# Mutating a minibinder against BetI

The starting design is a 69-residue minibinder whose two helices, joined by a loop, lie against a largely looped surface of the target, the HTH-type transcriptional regulator BetI from Eubacteriales.

Target: MPKLVDHNNQKEIIAKAAWRVIQNDGIQNATVRKIAQEAGLSSGALRHYFNSQPQLLEFAMKMVVERVEQRFINLNMLTDTLTLAYAKEILLNLIPVDDERMLEMEVWLSLSVKSLNEPSLKKISNDTHDLIFKTIFNMLLQLNDAHLVKPNLNLELEAQYLHILIDGLSLQRINCPYKITIEQVNFIVEHHLSSLSFFSSNTIL

Starting design: MTIEELRELVEEKAAILERFYLRNPEFFEGPPKSESAHEGRLREIKRELYAEYAEVYKALAEALERAAA

Predicted starting complex, target first:
Amino acid sequence: MPKLVDHNNQKEIIAKAAWRVIQNDGIQNATVRKIAQEAGLSSGALRHYFNSQPQLLEFAMKMVVERVEQRFINLNMLTDTLTLAYAKEILLNLIPVDDERMLEMEVWLSLSVKSLNEPSLKKISNDTHDLIFKTIFNMLLQLNDAHLVKPNLNLELEAQYLHILIDGLSLQRINCPYKITIEQVNFIVEHHLSSLSFFSSNTIL
Amino acid sequence: MTIEELRELVEEKAAILERFYLRNPEFFEGPPKSESAHEGRLREIKRELYAEYAEVYKALAEALERAAA
């Protein structure tokens, strides 16, 4: 195996160790020492891959984004035609509905709060906000072109509403999983998509 | 037409379009594996039903906008 391929894989292993430290111990405990320990490395070995804790956290935050993006790419490869059911799958990709997405969202929220005082993380946070909005807007544009939603929708405003809904559901899934269950997430997303369409409120996707 | 009459017509056209989708569940459940002549005719019917719905929906939206001015 080429050493360059092993080098990139090690960065991902270290970043996932950072994720576990953030999830289990909180962002305030995500030090180079603790992350190295979690990864089974010395601090010196970790510094071979990342020069500083901010650089490591930046990579860890970007990796969350890349995993979400890869799931969208894989989802698009499974279908040639956008349907309301497929649109629901796109939206659920952005909400923590399984253990993997729960971990990703917990890490994302922790790093997003830290980003308020960290310019490099703030840029990632802003770029990710724009990417999610664009993903939702393009989904709505495709639904509109396929005649699956009401005519004359303000697609930009509807994308903003839907983006806010996704963020609210995600936050409540992390903070209140017993109150906002996966079943309720499915119902709320289906109900909202139906409200954009000509289907009656009694016709669930 | 009054706003109320336009609302009733929008509901009527929406119901027709909804019944079309329920009778042709491939538009809900995923892409067709191939496009037959039958599927081509169904897409044309869908386009026409949607156009009728969109026409009355736009008429209602315009009437509501005028009433709000």
């Amino acid at each position: 195996m080429p050493k360059l391929v092993d080098h990139n894989n090690q960065k991902e292993i270290i970043a996932k160790a950072a994720w576990r430290v953030i999830q289990n111990d909180g962002i305030q405990n995500a030090t180079v020492r603790k992350i190295a320990q979690e990864a089974g490395l010395s601090s010196g070995a970790l510094r071979h891959y990342f020069n500083s804790q901010p650089q490591l956290l930046e990579f860890a935050m970007k990796m969350v984004v890349e995993r979400v993006e890869q799931r969208f790419i894989n989802l698009n490869m499974l279908t040639d035609t956008l349907t309301l059911a497929y649109a629901k799958e796109i939206l659920l990709n952005l909400i923590p509905v399984d253990d993997e997405r729960m971990l990703e969202m917990e890490v994302w929220l922790s790093l997003s709060v830290k980003s308020l005082n960290e310019p490099s993380l703030k840029k990632i946070s802003n770029d990710t906000h724009d990417l999610i909005f664009k993903t939702i807007f393009n989904m709505l544009l495709q639904l509109n072109d396929a005649h699956l939603v009401k005519p004359n929708l303000n697609l930009e405003l509807e994308a903003q509403y839907l983006h806010i809904l996704i963020d609210g559901l995600s936050l409540q899934r992390i903070n209140c999983p017993y109150k906002i269950t996966i079943e309720q997430v499915n119902f709320i997303v289906e109900h909202h998509l139906s409200s954009l369409s000509f289907f009656s409120s009694n016709t669930i996707l | 037409m009054t706003i109320e009459e336009l609302r009733e017509l929008v509901e009527e056209k929406a119901a027709i379009l909804e019944r079309f989708y329920l009778r042709n569940p491939e538009f809900f459940e995923g892409p067709p594996k191939s496009e037959s002549a039958h599927e081509g005719r169904l897409r044309e019917i869908k386009r026409e039903l949607y156009a009728e719905y969109a026409e009355v929906y736009k008429a209602l939206a315009e009437a509501l906008e005028r009433a709000a001015a």

Any residue numbered above 69 belongs to the target. The binder's first helix sets Leu17, Glu18, Tyr21 and Phe28 around Phe198 and Phe199, while its second runs along the stretch from Ala146 to Asn152. All structures and outcomes here are computed predictions, unverified by measurement. Each trial alters the working design, the best so far.

1. What are valine in place of Gly40, serine in place of Lys58 and aspartate in place of Ala61 likely to do to binding? Enhance it, by prediction. Ser58 hydrogen-bonds to Asn152, which lysine only leaned on, and Asp61 grazes it too. Val40 makes no lasting target contact but may steady the second helix. The mutations share the credit and are all kept.

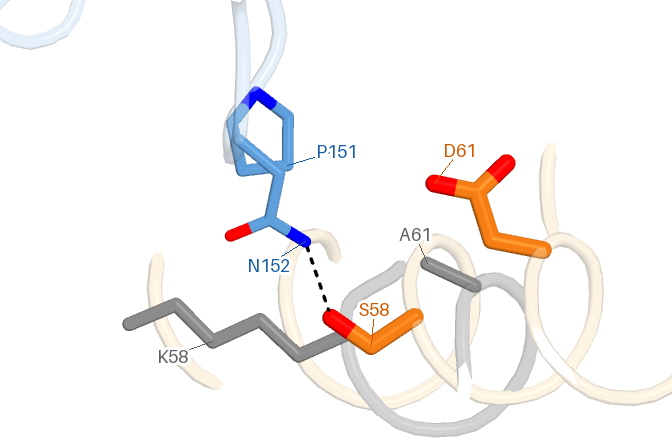
Serine in place of Lys58 and aspartate in place of Ala61 near Pro151 and Asn152, with old side chains gray, new ones orange and target residues blue. The close-ups each come from a single predicted structure, whose polar contacts are dashed; the text follows the consensus of the predictions, so the two can differ.

2. Do phenylalanine in place of Lys46 and threonine in place of Ser58 reduce binding? No, predicted binding increases. Position 46 trades a hydrogen bond to the Ala146 backbone for packing against His147 and Phe198, plausible partners for an aromatic ring. Thr58 retains the bond to Asn152, and Ala14 now meets Phe198. Both mutations carry forward, their contributions unseparated.

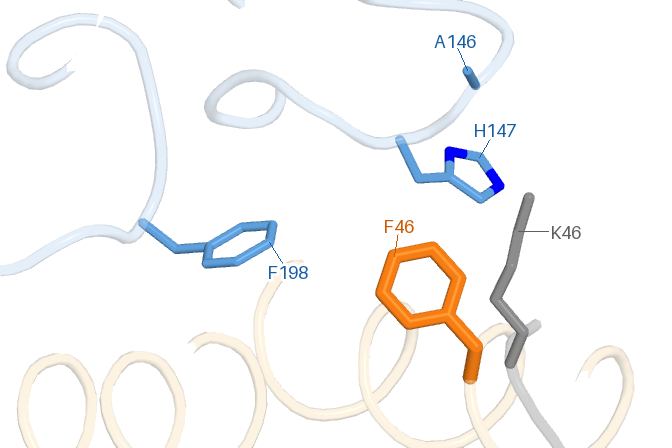
Phenylalanine in place of Lys46, with Ala146, His147 and Phe198.

3. Suppose serine stands in place of Ala14, tyrosine in place of Ala54 and aspartate in place of Tyr57: is this a poorer binder? Yes, a far poorer one in the model, with no reliable placement. Ala14 lay against Phe198, Ala54 against Pro151, and Tyr57 across Lys150 and Pro151. Crowding at 54 or losing the ring at 57 could be responsible.

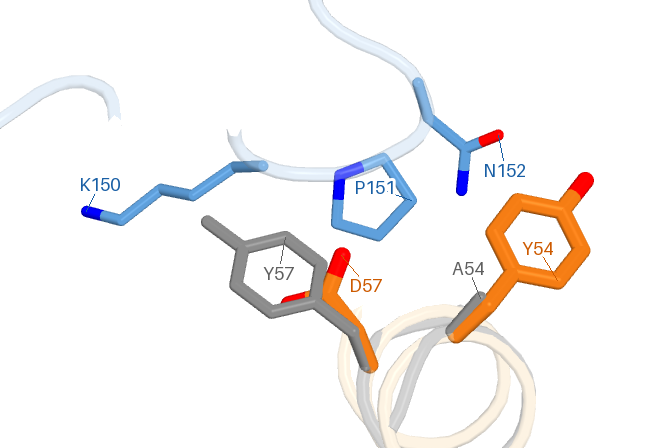
Aspartate in place of Tyr57 and tyrosine in place of Ala54, overlaid on the earlier pose near Lys150, Pro151 and Asn152.

4. Is the variant with aspartate in place of Glu18 better, worse or the same? Its predicted binding is worse. Aspartate still hydrogen-bonds to Thr203 and the Ser200 backbone, but packs against Thr203 instead of Phe199. Tyr21 leaves Leu148 and Phe198, and contacts gained nearby do not compensate. Glutamate's extra carbon probably lets it bond and pack well at once.

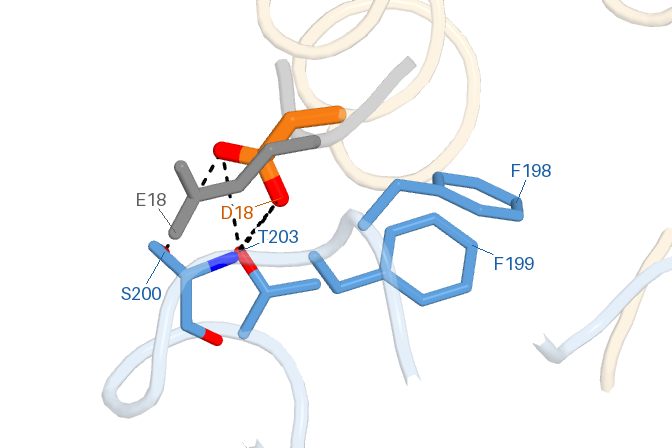
Aspartate in place of Glu18, with Phe198, Phe199, Ser200 and Thr203.

5. How would you characterise the effect of phenylalanine in place of Tyr53? Unfavourable: modelled binding suffers. Either ring rests on Pro151 and Phe198, so the direct contacts do not explain it. Removing the hydroxyl may subtly reseat the binder, since Tyr21 and Phe46 lose Phe198 while Tyr50 gains it.

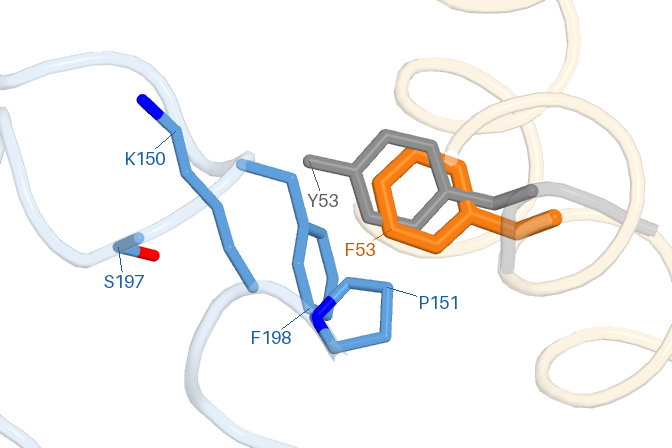
Phenylalanine in place of Tyr53, with Lys150, Pro151, Ser197 and Phe198.

6. What should lysine in place of Ala14, phenylalanine in place of Tyr21 and tyrosine in place of Phe28 do to binding? They are expected to diminish it greatly. Positions 14 and 21 keep their partners, but the ring at 28 moves from Leu148 to Phe199 and Thr203. Glu18 loses its hold on those same two residues, suggesting displacement, though no single mutation can be blamed.

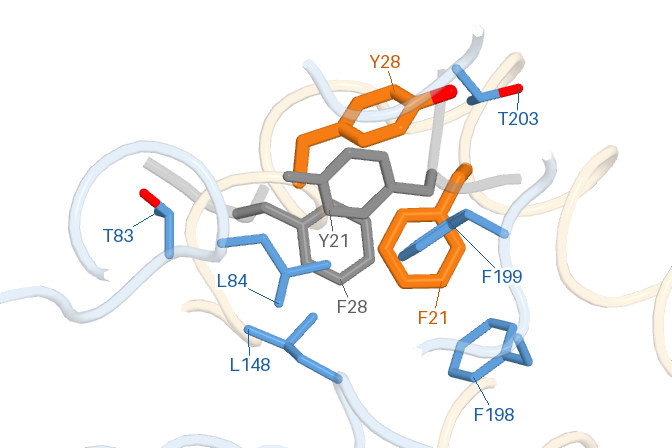
Phenylalanine in place of Tyr21 and tyrosine in place of Phe28, with Leu148, Phe198, Phe199 and Thr203.

7. Does asparagine in place of Tyr50 reduce binding? Yes, sharply in the prediction, leaving no dependable pose. Tyrosine packed against His147 and Pro151 while hydrogen-bonding to the Val149 backbone. Asparagine can form hydrogen bonds, but is probably too short to make this one or fill the space.

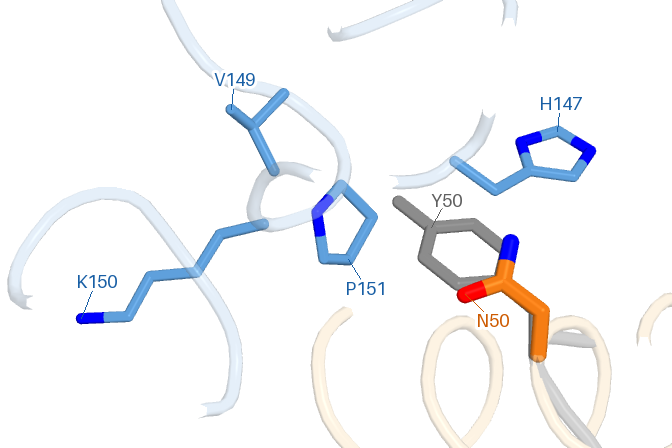
Asparagine in place of Tyr50, overlaid on the earlier pose beside His147, Val149, Lys150 and Pro151.

8. With aspartate in place of Glu18, alanine in place of Gly30 and asparagine in place of Phe46, would binding be poorer? Yes, much poorer by prediction, and the binder's position is uncertain. Asp18 was already unfavourable alone. Removing the ring against His147 and Phe198, or stiffening the loop where Gly30 skims Thr81, may add to the cost.

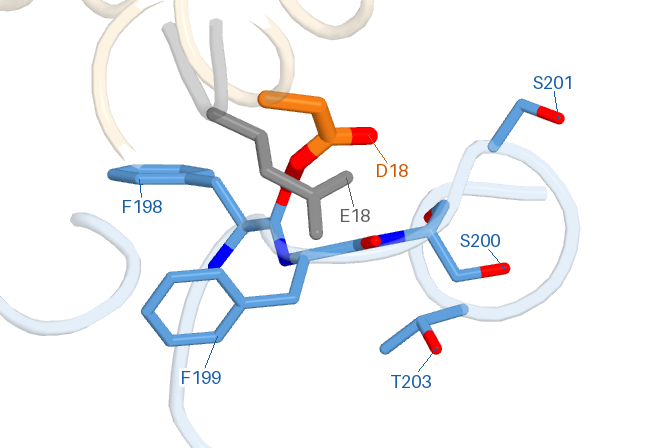
Aspartate in place of Glu18, with Phe198, Phe199, Ser200 and Thr203.

9. Are serine in place of Leu17, arginine in place of Tyr53 and phenylalanine in place of Tyr57 together better, worse or the same? Far worse, the model says, finding no convincing arrangement. Leu17 and Tyr53 both covered Phe198, a job for which small polar and charged side chains seem ill suited. The effect of removing Tyr57's hydroxyl, near Lys150 and Pro151, cannot be separated.

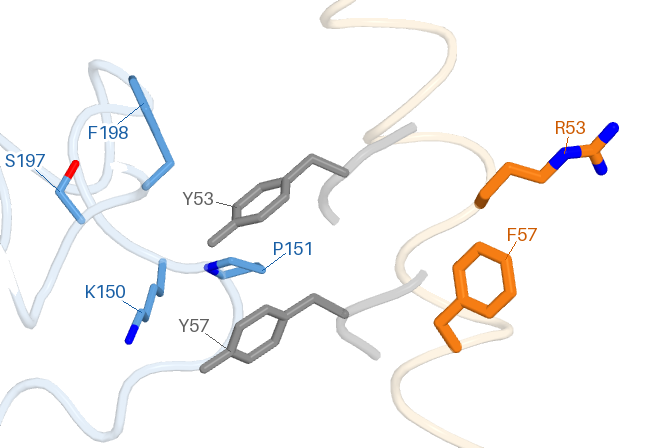
Phenylalanine in place of Tyr57 and arginine in place of Tyr53, overlaid on the earlier pose near Lys150, Pro151 and Phe198.

10. What is the effect of tyrosine in place of Leu17, threonine in place of Tyr57 and glutamine in place of Thr58? Strongly unfavourable for computed binding. Tyr17 keeps Phe198 and adds a hydrogen bond to the His147 backbone. However, Thr57 holds Pro151 without Lys150, Gln58 only brushes Asn152, and Ala14 and Phe46 leave Phe198. These losses apparently outweigh the gains, including a new bond from Ala54's backbone to Asn152.

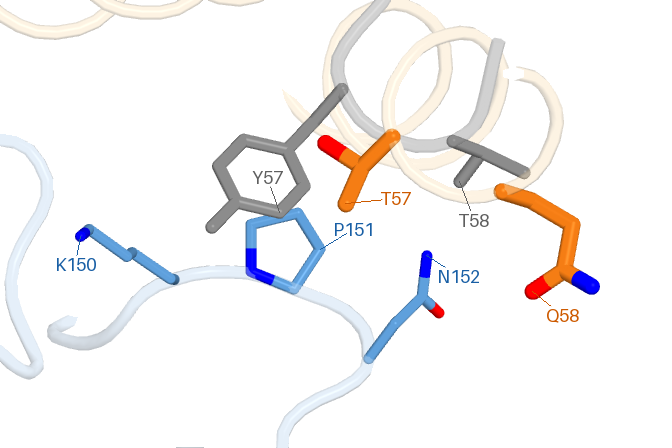
Threonine in place of Tyr57 and glutamine in place of Thr58, with Lys150, Pro151 and Asn152.

11. What is tyrosine in place of Pro31 likely to do to binding? Probably nothing much. In the binder's loop, proline only skims Asp80 and Thr81, and tyrosine only Thr81, so the larger ring seems to find little to grip. Proline stays.

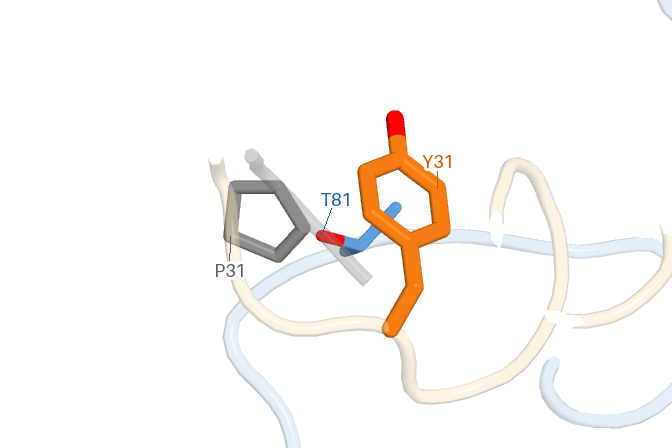
Tyrosine in place of Pro31 near Thr81, with the old binder overlaid on the new pose.

12. Does arginine in place of Pro25 reduce binding? No, modelled binding rises, and Arg25 joins the working design. Proline had no lasting target contact, whereas arginine lightly reaches Thr203, Ile204 and Leu205. Glu29 gains Thr83, although Ala14 and Tyr21 lose Phe198 and Phe28 loses Leu148. Such mixed changes explain little; removing proline may let the first helix settle more favourably.

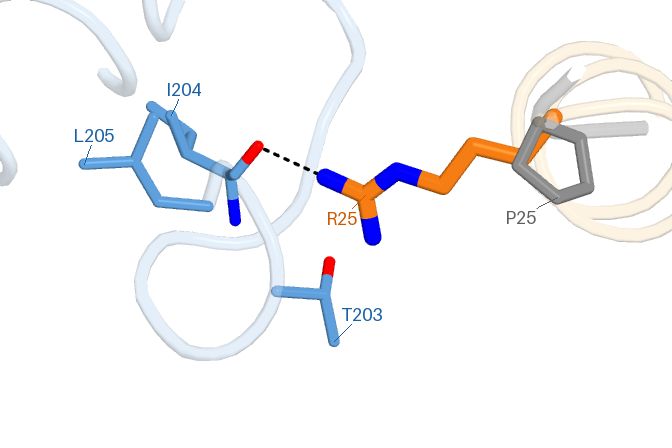
Arginine in place of Pro25, with Thr203, Ile204 and Leu205.

13. Suppose lysine returns in place of Phe46, with alanine in place of Val56 and glutamate in place of Asp61: is the binder poorer? No, it is predicted to be about as good. Lys46 gives up His147 and Phe198 but regains the Ala146 backbone bond, and Glu61 hydrogen-bonds to Asn152. Position 56 stays off the interface. The ring at 46 thus seems replaceable in this combination, though the working design is unchanged.

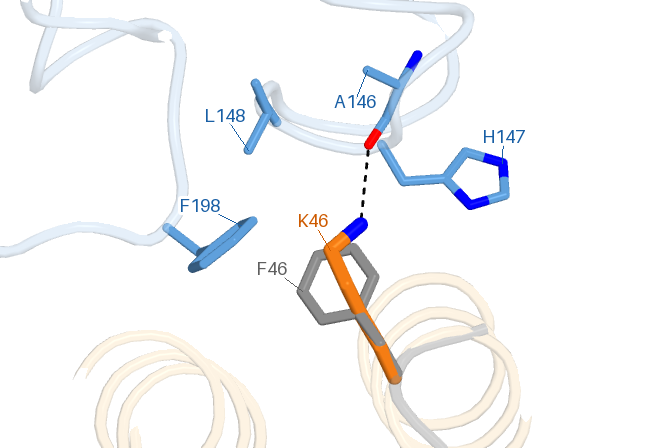
Lysine in place of Phe46, with Ala146, His147, Leu148 and Phe198.

14. Is binding better, worse or the same with glutamine in place of Glu29, arginine in place of Pro31 and valine in place of Ala54? Worse, as modelled. Position 29 still meets Thr83, position 54 still meets Pro151, and Arg31 adds a hydrogen bond to the Leu78 backbone. The contacts leave the loss unexplained, though branched valine may fit less comfortably than alanine.

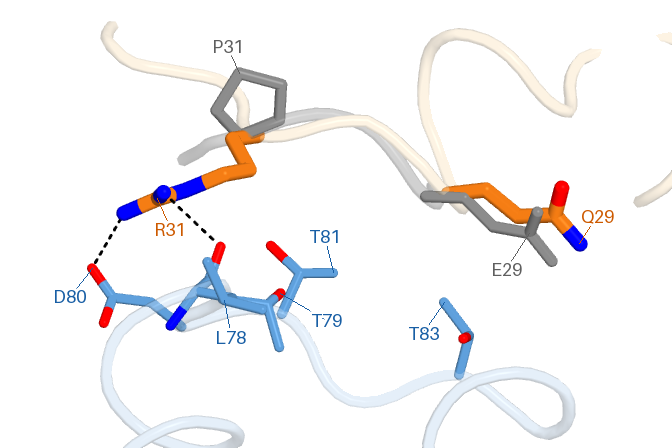
Glutamine in place of Glu29 and arginine in place of Pro31, with Leu78, Asp80, Thr81 and Thr83.

15. How do methionine in place of Leu17 and leucine in place of Asp61 affect binding? Unfavourably, according to the prediction. Methionine still packs against Phe198, and Ala14 and Tyr50 gain contacts, but Leu61 loses aspartate's faint touch on Asn152. Greater flexibility at 17 or an unpartnered greasy side chain at 61 might account for it.

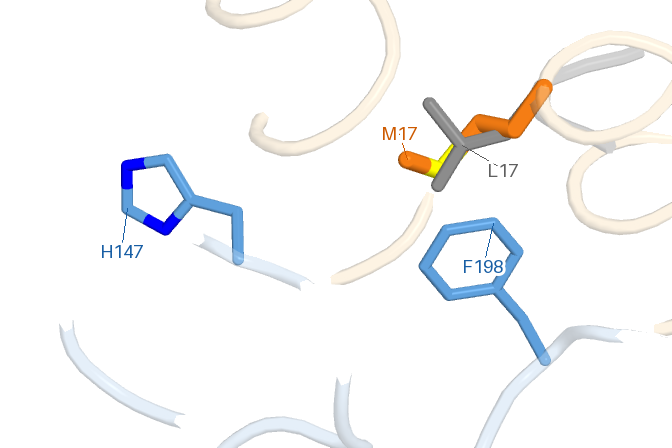
Methionine in place of Leu17, with His147 and Phe198.

16. What is lysine in place of Tyr21 likely to do to binding? Likely diminish it severely. Lysine keeps Phe199 and hydrogen-bonds to the Ser197 backbone, but loses Leu148. The binder shifts, forming new bonds through Glu11 while Leu17 leaves Phe198 and Glu18 leaves Ser200. The ring probably anchors the first helix on this hydrophobic patch.

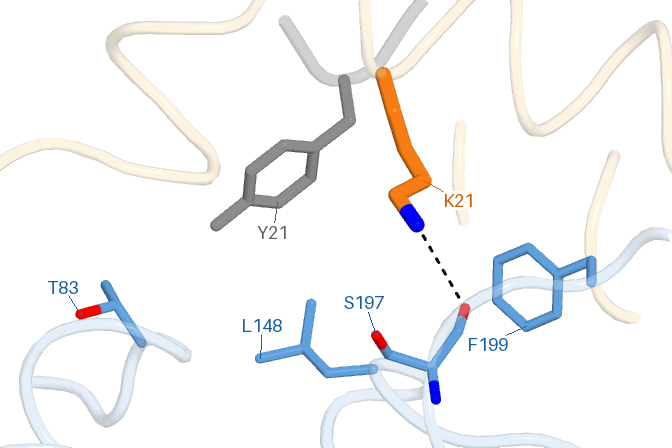
Lysine in place of Tyr21, with Leu148, Ser197 and Phe199.

17. Do phenylalanine in place of Ala14 and serine in place of Thr58 reduce binding? Yes, predicted binding drops steeply, with no trustworthy pose. Ala14 only grazed Phe198, and Thr58 bonded to Asn152. Serine made that bond in trial 1, so crowding by Phe14 is the likelier cause, though it is not tested alone.

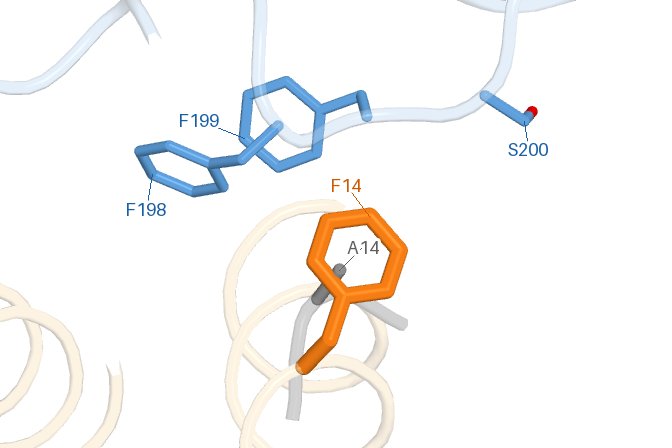
Phenylalanine in place of Ala14, with Phe198, Phe199 and Ser200.

The best design is that of trial 12, carrying Arg25, Val40, Phe46, Thr58 and Asp61. Its interface is confidently modelled, and it is predicted to bind far better than the start.

Final design: MTIEELRELVEEKAAILERFYLRNREFFEGPPKSESAHEVRLREIFRELYAEYAEVYTALDEALERAAA

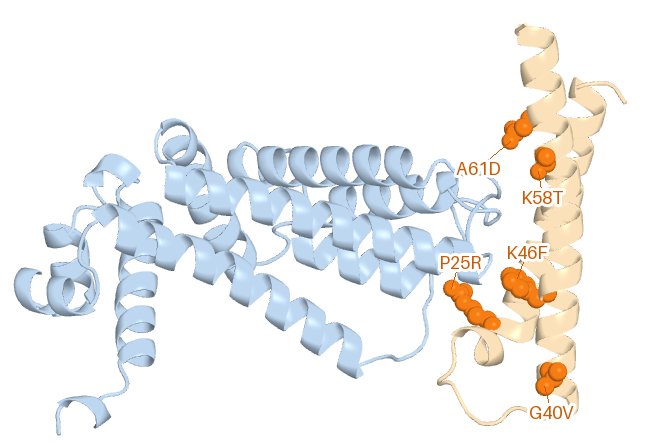
The final complex, with the target pale blue, the binder pale orange and side chains that differ from the start as orange spheres.

The predictions favour a binder that covers the target's Phe198, Phe199 and Leu148 with leucine at 17, an aromatic ring at 21 and Leu22 alongside, while a full-length glutamate at 18 bonds to Ser200 and Thr203. Along His147 to Pro151 they favour tyrosines at 50, 53 and 57, the first bonding to the Val149 backbone. A small hydroxyl side chain at 58 suits Asn152, and arginine is preferred to proline at 25. Positions 31 and 46 allow some latitude.

The clearest things to avoid are shortening Glu18, putting lysine at 21, shrinking Tyr50 and removing Tyr53's hydroxyl. Bulk at 14 or 54 and loss of the ring at 57 also look costly, though that evidence comes only from combined mutations.